The target was a bacterial pyridoxamine 5'-phosphate oxidase family protein.

Target sequence: MDLKEYFESHTGTGVLATADAQGNTDAALYSRPHFMEDGTIAFIMNDRLSHRNLQSNPRATYLFIQKGSPREGVRLYLARLREDGDPAVVETLRRHRKPDGDDADKKRFVVYFRIEKTRPLVDPGPGF

Starting minibinder sequence: SDAALARKAFIGAAAAIEESNEEYLASKGITVEEFEENDMELELSVIVEQVGPDTFSYIVTISD

The two are predicted to dock like this:
Amino acid sequence: MDLKEYFESHTGTGVLATADAQGNTDAALYSRPHFMEDGTIAFIMNDRLSHRNLQSNPRATYLFIQKGSPREGVRLYLARLREDGDPAVVETLRRHRKPDGDDADKKRFVVYFRIEKTRPLVDPGPGF
Amino acid sequence: SDAALARKAFIGAAAAIEESNEEYLASKGITVEEFEENDMELELSVIVEQVGPDTFSYIVTISD
């Protein structure tokens, strides 16, 4: 499946699930991932619980729920590879909107992930 | 079966999440395009309760 083309042709709601080293879970709403030329994906993350969890546990799951078709979408199983907190890198990756004054002071990170596995949002398999 | 019930609950939760996100963004005067352009994130909580043989209720909470 060409995930970049898929996300370019669909709108919906994304949920990123993370956990700390003890397995305490969290879920947050995130926009669609940024696709890198090397096949990794990135999210721009504030310094909040999702980002903190990823410092001690690199595993994440991204659920994308297609607008108007909650039976359709994808699940991406992710592993954190690296991150970059340089504001210039963050700004280069943004979808071309400059932050207004208050947003300019917020610490942000571009967090890069390898996609380890892709599944349908709703799995038709026997165990589901 | 248990698998069919789990699938139905998940589909209902996904629909509830999508609807709640659209309502939350609208209540803040934020379009979906603005959410994506600013690479925003929001906290999410979902409670699913079975209230009948094939019926579920969903409570979705979204906050900044």
């Amino acid at each position: 499946m060409d995930l970049k083309e898929y996300f370019e042709s669909h709108t919906g709601t994304g949920v990123l699930a993370t956990a700390d080293a003890q397995g305490n879970t969290d879920a947050a709403l995130y926009s669609r991932p940024h696709f890198m030329e090397d096949g990794t994906i990135a999210f721009i993350m504030n310094d909040r619980l999702s980002h903190r969890n990823l410092q001690s546990n690199p595993r994440a799951t991204y659920l994308f729920i297609q607008k108007g078709s909650p039976r359709e979408g994808v699940r991406l199983y992710l592993a954190r590879l690296r991150e970059d907190g340089d504001p210039a890198v963050v700004e280069t990756l943004r979808r071309h909107r400059k932050p207004d004054g208050d947003d300019a002071d917020k610490k942000r990170f571009v967090v890069y992930f390898r996609i380890e596995k892709t599944r349908p949002l709703v799995d038709p398999g026997p165990g589901f | 079966s248990d698998a069919a019930l789990a699938r139905k609950a998940f589909i209902g939760a996904a629909a509830a999440i999508e609807e709640s996100n659209e309502e939350y963004l609208a209540s803040k005067g934020i379009t979906v395009e603005e959410f994506e352009e600013n690479d925003m994130e929001l906290e999410l909580s979902v409670i699913v309760e079975q209230v009948g043989p094939d019926t579920f209720s969903y409570i979705v909470t979204i906050s900044d």

All structures and effects on binding were computed, not measured.

## Mutant 1: I11T

I11T left predicted binding about unchanged, so the starting design remained the parent. In the binder's first helix, Ile11 had rested against target Pro70, Arg71 and Val122. Threonine kept the latter two, suggesting that a smaller branched side chain could serve here without reaching the proline.

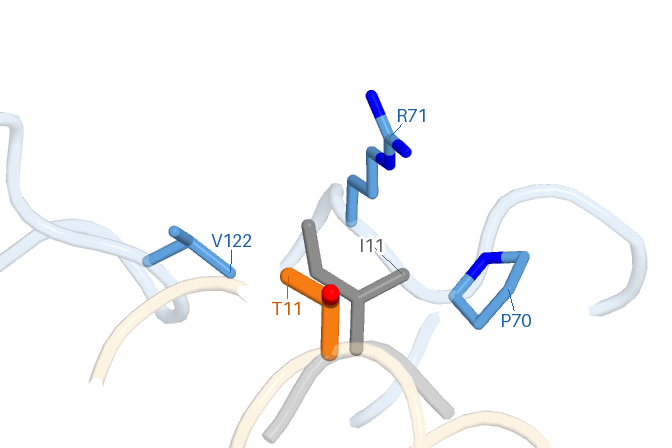
I11T, with the old side chain gray, the new one orange, and target Pro70, Arg71 and Val122 blue. These views use one predicted model apiece and draw its polar contacts as dashes; the discussion ignores those that don't recur across predictions.

## Mutant 2: F35L+D64T

F35L+D64T was predicted to diminish binding sharply and was dropped. Phe35, in the binder's second helix, had covered target Leu29, Tyr30 and Ser31, while the binder's terminal Asp64 had formed a salt bridge with target Arg48. The mutant could not be placed reliably on the target, leaving its contacts unknown, and neither change could be blamed alone.

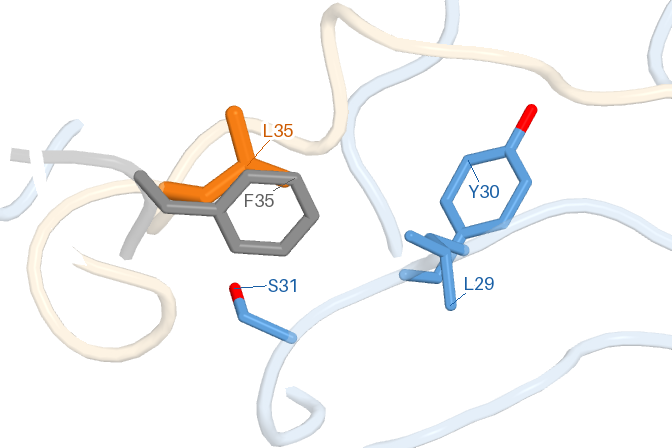
F35L beside target Leu29, Tyr30 and Ser31.

## Mutant 3: F35M+L44F

F35M+L44F was inferior to the parent by the score and was not kept. Binder Met35 only grazed target Leu29 and Ser31 and no longer reached Tyr30. On the binder's first strand, Phe44 retained leucine's contacts with target Val15, Ala27 and Leu29 and added Ala28. Lost packing at position 35 may have outweighed that addition, though the changes were not separated.

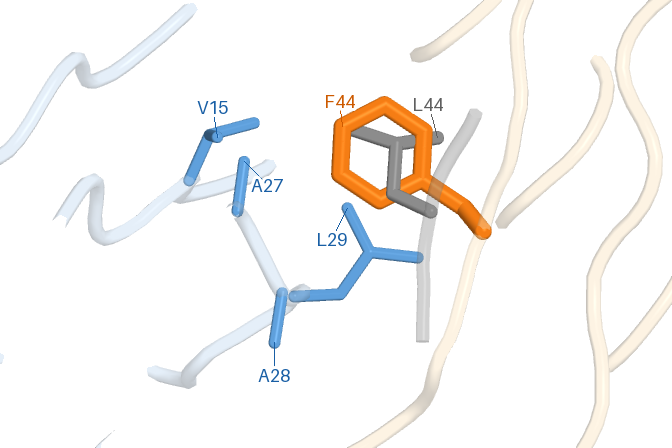
L44F with target Val15, Ala27, Ala28 and Leu29.

## Mutant 4: V32E

V32E was predicted to boost binding, and this mutant became the parent. Val32, in the binder's second helix, had made no lasting contact with the target. Glutamate lay against target Lys67 and formed a salt bridge with it, so the gain probably came from giving an idle position a complementary charge.

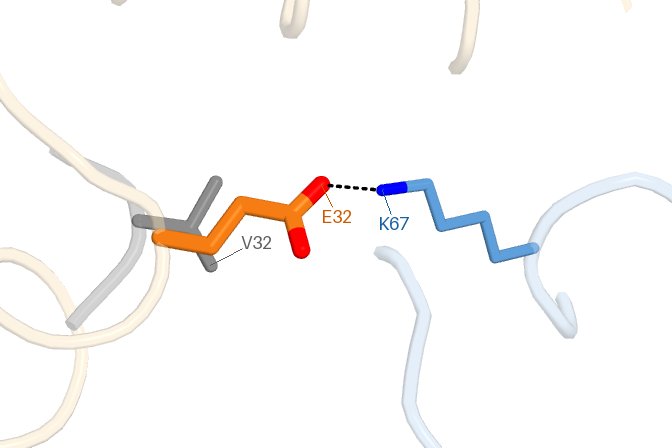
V32E and target Lys67.

## Mutant 5: E37K+D64N

With E37K+D64N, predicted binding was essentially unchanged, and the parent stayed. Binder Glu37, in the second helix, had touched target His96 and shared a backbone hydrogen bond with it; lysine leaned on target Arg95 instead. Binder Asn64 replaced the salt bridge to target Arg48 with a hydrogen bond. Both positions traded one contact for another, which may explain the even result.

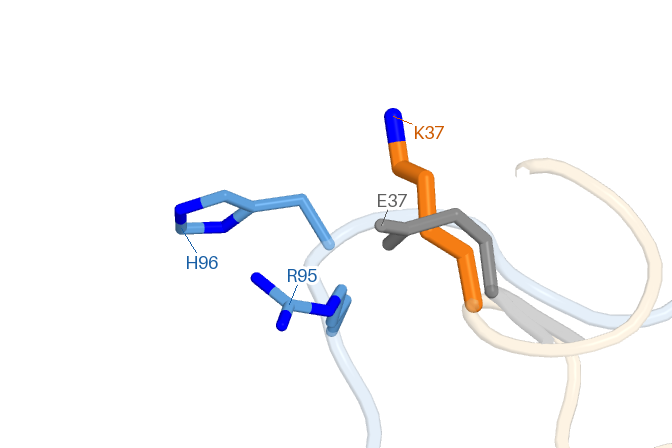
E37K near target Arg95 and His96.

## Mutant 6: D39I

D39I greatly reduced predicted binding and was discarded. From the loop after the binder's second helix, Asp39 had formed a salt bridge with target Arg95 and hydrogen bonds to its backbone and to target His34. Isoleucine still touched target Ile44 and reached Arg94 and Arg108, but made none of those polar links. Nonpolar bulk seemed a poor substitute in this basic site.

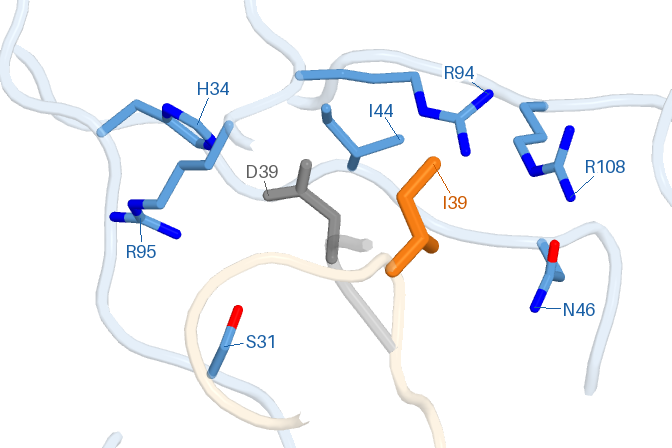
D39I among target His34, Ile44, Arg94, Arg95 and Arg108.

## Mutant 7: D39E

D39E improved predicted binding and joined V32E in the parent. Binder Glu39 preserved aspartate's interactions with target His34, Ile44 and Arg95, and its longer chain also nestled against Arg94 and Arg95. The backbones of binder Phe35 and Met40 gained hydrogen bonds to target Ser31. The extra methylene apparently gave a closer fit without sacrificing the charge.

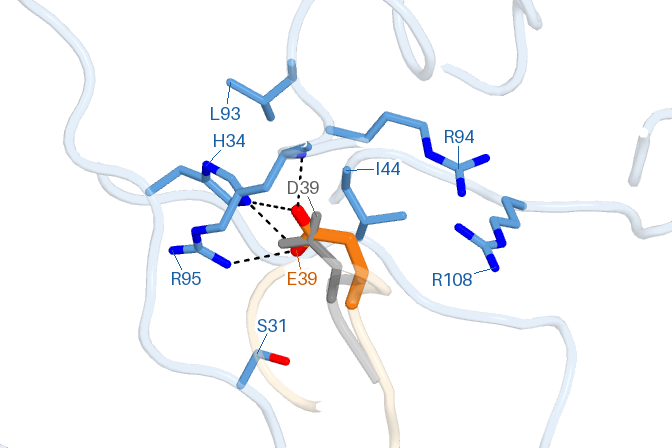
D39E with target Ser31, His34, Ile44, Arg94 and Arg95.

## Mutant 8: E22V

E22V was level with the parent by the score and was not adopted. Glu22, in the binder's first helix, had only brushed target Lys67 in this parent, and valine found no steady partner. There was probably little to lose.

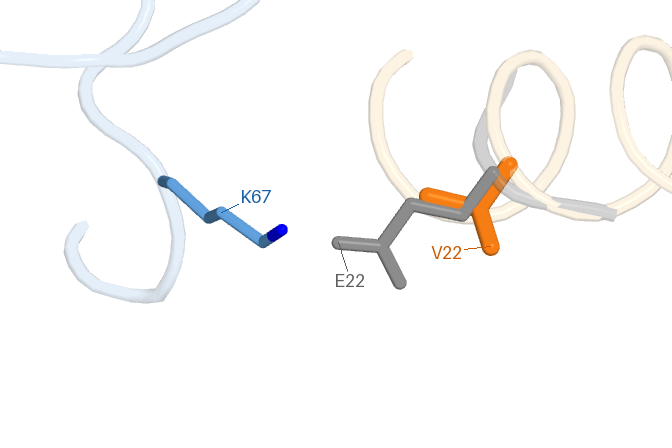
E22V and target Lys67.

## Mutant 9: F35V

F35V was predicted to diminish binding, so the parent was retained. The ring of binder Phe35 had spanned target Leu29, Tyr30 and Ser31, whereas valine scarcely reached Ser31. Neighboring binder Glu36 also lost hydrogen bonds to target Arg32 and Arg95. Hydrophobic character alone seemed insufficient without the ring's reach.

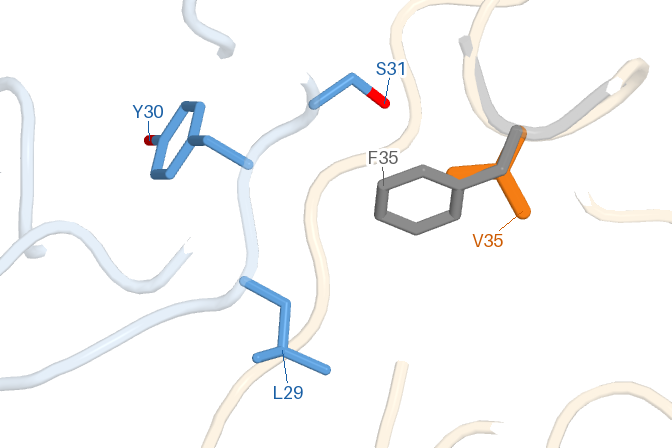
F35V beside target Leu29, Tyr30 and Ser31.

## Mutant 10: A14V+F35L

A14V+F35L was far inferior by the score and was set aside. In the binder's first helix, Val14 kept alanine's contacts with target Ile65 and Pro70 and added Leu121. Binder Leu35 lost target Leu29 and Tyr30 and only skimmed Ser31. The missing ring was the likelier cause, given F35V, but neither change was tested alone.

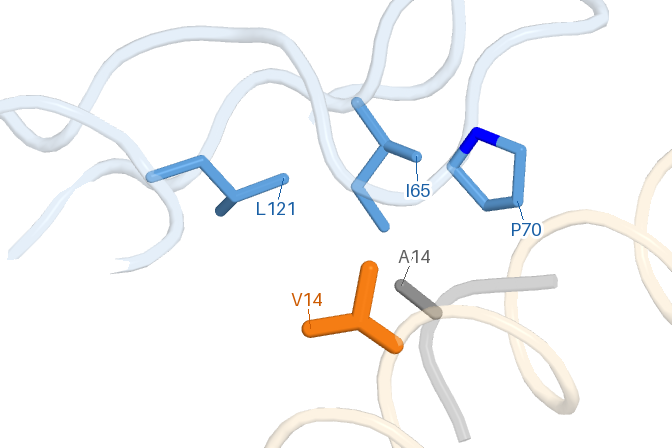
A14V with target Ile65, Pro70 and Leu121.

## Mutant 11: E18R

Predicted binding was about the same with E18R, which was not carried forward. Glu18, in the binder's first helix, had lain along target Lys67 and hydrogen-bonded to the Gly68 backbone. Arginine touched target Ile65 and Lys67 and bonded to the Gln66 backbone instead. A long polar side chain of either charge appeared acceptable.

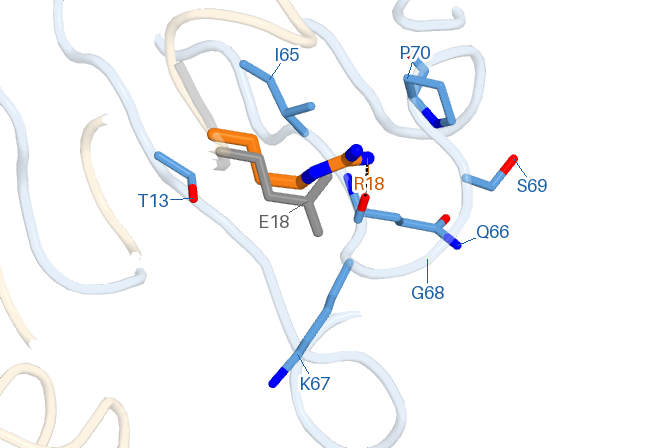
E18R alongside target Ile65, Gln66, Lys67 and Gly68.

## Mutant 12: I11D

I11D was predicted to diminish binding severely and was rejected. Binder Ile11 had sat against target Arg71 and Val122, but aspartate made only a glancing contact with Arg71 and no salt bridge. Along the same helix, binder Ala15, Glu18 and Asn21 also lost contacts. Since threonine had been tolerated, the likely problem was a charge where uncharged packing was needed.

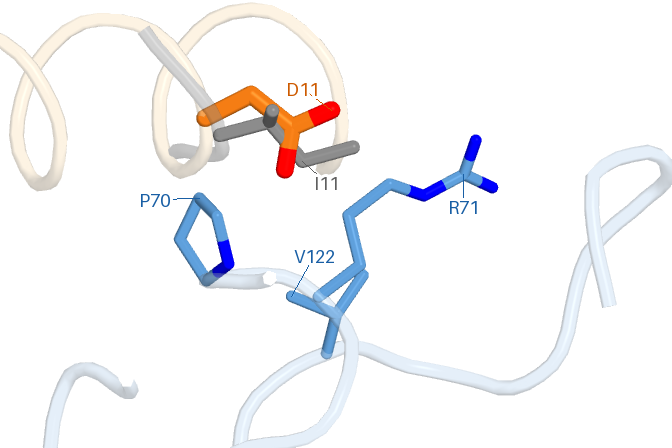
I11D near target Pro70, Arg71 and Val122.

## Mutant 13: F35S

F35S strongly reduced predicted binding, and the parent stood. Binder Ser35 kept the backbone hydrogen bond to target Ser31 but none of the ring's packing on Leu29, Tyr30 and Ser31. This pointed to the side chain as the position's main contribution.

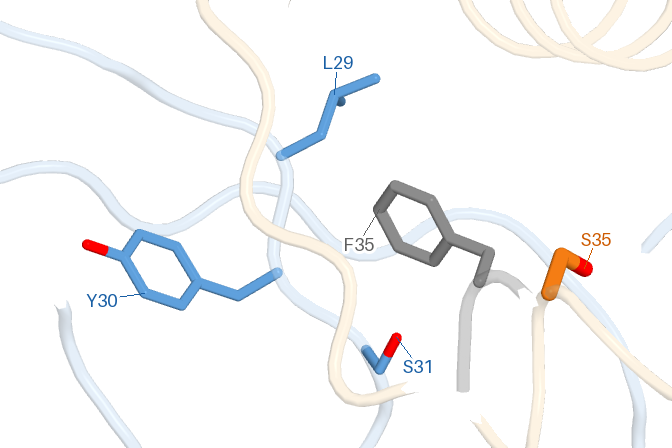
F35S with target Leu29, Tyr30 and Ser31.

## Mutant 14: E39Q

By the score, E39Q was far inferior, and it was dropped. Binder Gln39 still hydrogen-bonded to target His34 and contacted Ile44, Arg94 and Arg95, but lost the salt bridge to Arg95 and the bond to its backbone. Binder Phe35 and Met40 also lost backbone hydrogen bonds to target Ser31. Because glutamine nearly matches glutamate in shape, the negative charge was probably decisive.

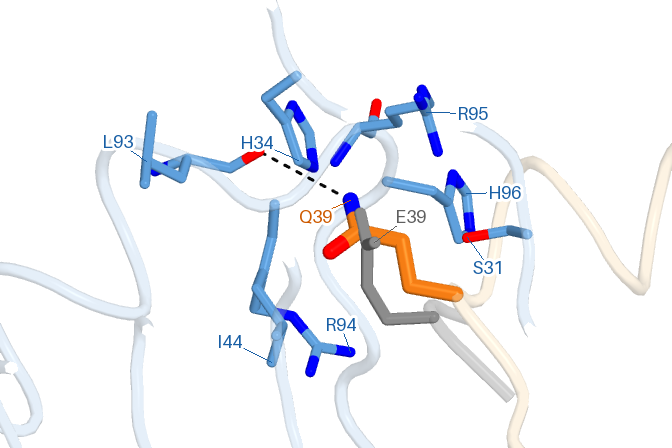
E39Q among target Ser31, His34, Ile44, Arg94 and Arg95.

## Mutant 15: A14D

A14D reduced predicted binding and was not kept. Like alanine, binder Asp14 touched target Ile65 and Pro70, and it also reached Leu121. Placing a carboxylate against these nonpolar residues probably cost more than the added contact returned. Binder Phe35 and Glu36 lost hydrogen bonds as well.

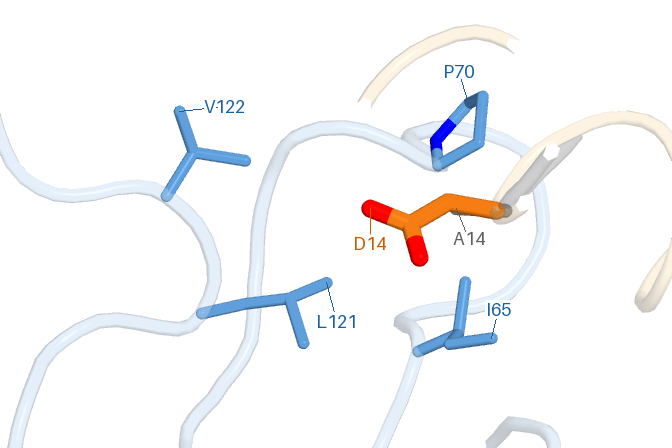
A14D beside target Ile65, Pro70, Leu121 and Val122.

## Mutant 16: A14L+N38D

A14L+N38D was superior by the score and became the parent. Binder Leu14 extended alanine's contacts with target Ile65 and Pro70 to Leu121, matching that nonpolar patch. In the binder's second helix, Asn38 had only brushed target Lys98 and Arg108, whereas aspartate formed a salt bridge with Lys98. Either change, or both, could have supplied the gain.

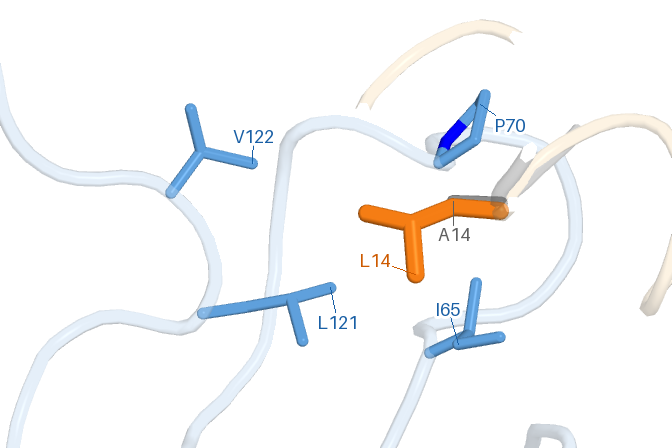
A14L with target Ile65, Pro70, Leu121 and Val122.

## Mutant 17: R7H

R7H was predicted to diminish binding and was discarded. Arg7, early in the binder's first helix, had lain against target Val122 and hydrogen-bonded to the Asp123 backbone. Histidine made only faint contact with these and with target Arg71, presumably because it lacked arginine's length and flexibility.

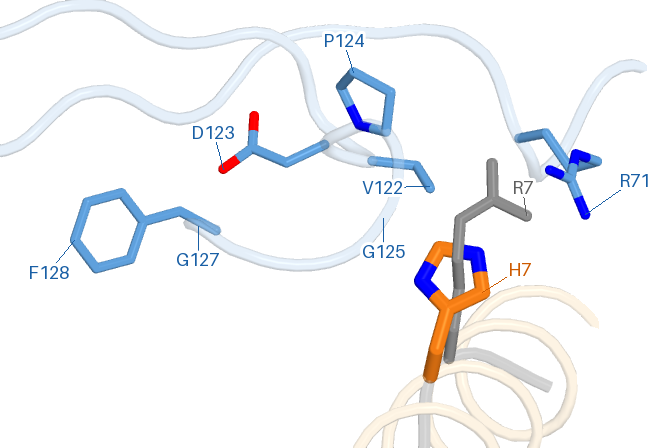
R7H near target Arg71, Val122 and Asp123.

## Final design

The best design carried A14L+V32E+N38D+D39E. Its predicted binding was greatly improved over the start, and its interface was modelled with confidence.

Final sequence: SDAALARKAFIGALAAIEESNEEYLASKGITEEEFEEDEMELELSVIVEQVGPDTFSYIVTISD

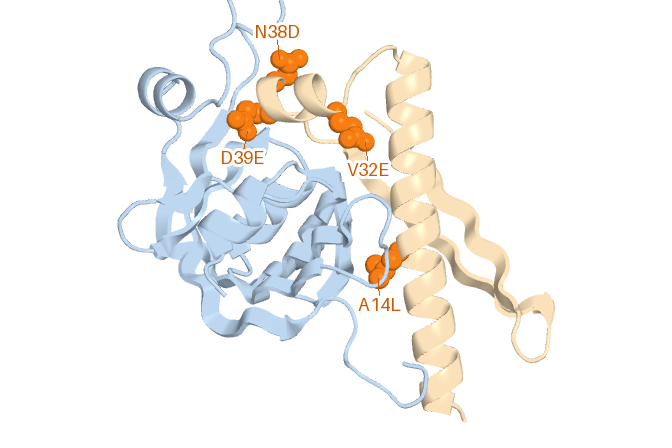
The final complex, with the target pale blue, the binder pale orange, and the side chains changed from the start as orange spheres.

## What the target favors

The predictions favor binder acids facing the target's basic side chains. Position 39 was clearest: glutamate suited target His34 and Arg95 better than aspartate, while glutamine and isoleucine were very costly. Binder Glu32 helped opposite target Lys67. Binder Asp38, opposite target Lys98, fit the pattern, although it was only tested together with Leu14.

They also favor retaining the binder's packing residues. Phe35 covered target Leu29 to Ser31, and every mutant that replaced it fared worse. Position 11 accepted isoleucine or threonine, and position 14 accommodated leucine against target Ile65, Pro70 and Leu121. Arginine was preferred at position 7, where it reached the backbone of target Asp123. Binder Glu41, Leu42 and Leu44 added hydrogen bonds and packing around target Ala27 to Tyr30, but were never varied alone. Binder positions 18, 22, 37 and 64 were each changed without evident cost in one mutant.

The changes the predictions advise against in the binder are removing the charge at 39, losing the ring at 35, putting aspartate at 11 or 14, and shortening Arg7 to histidine.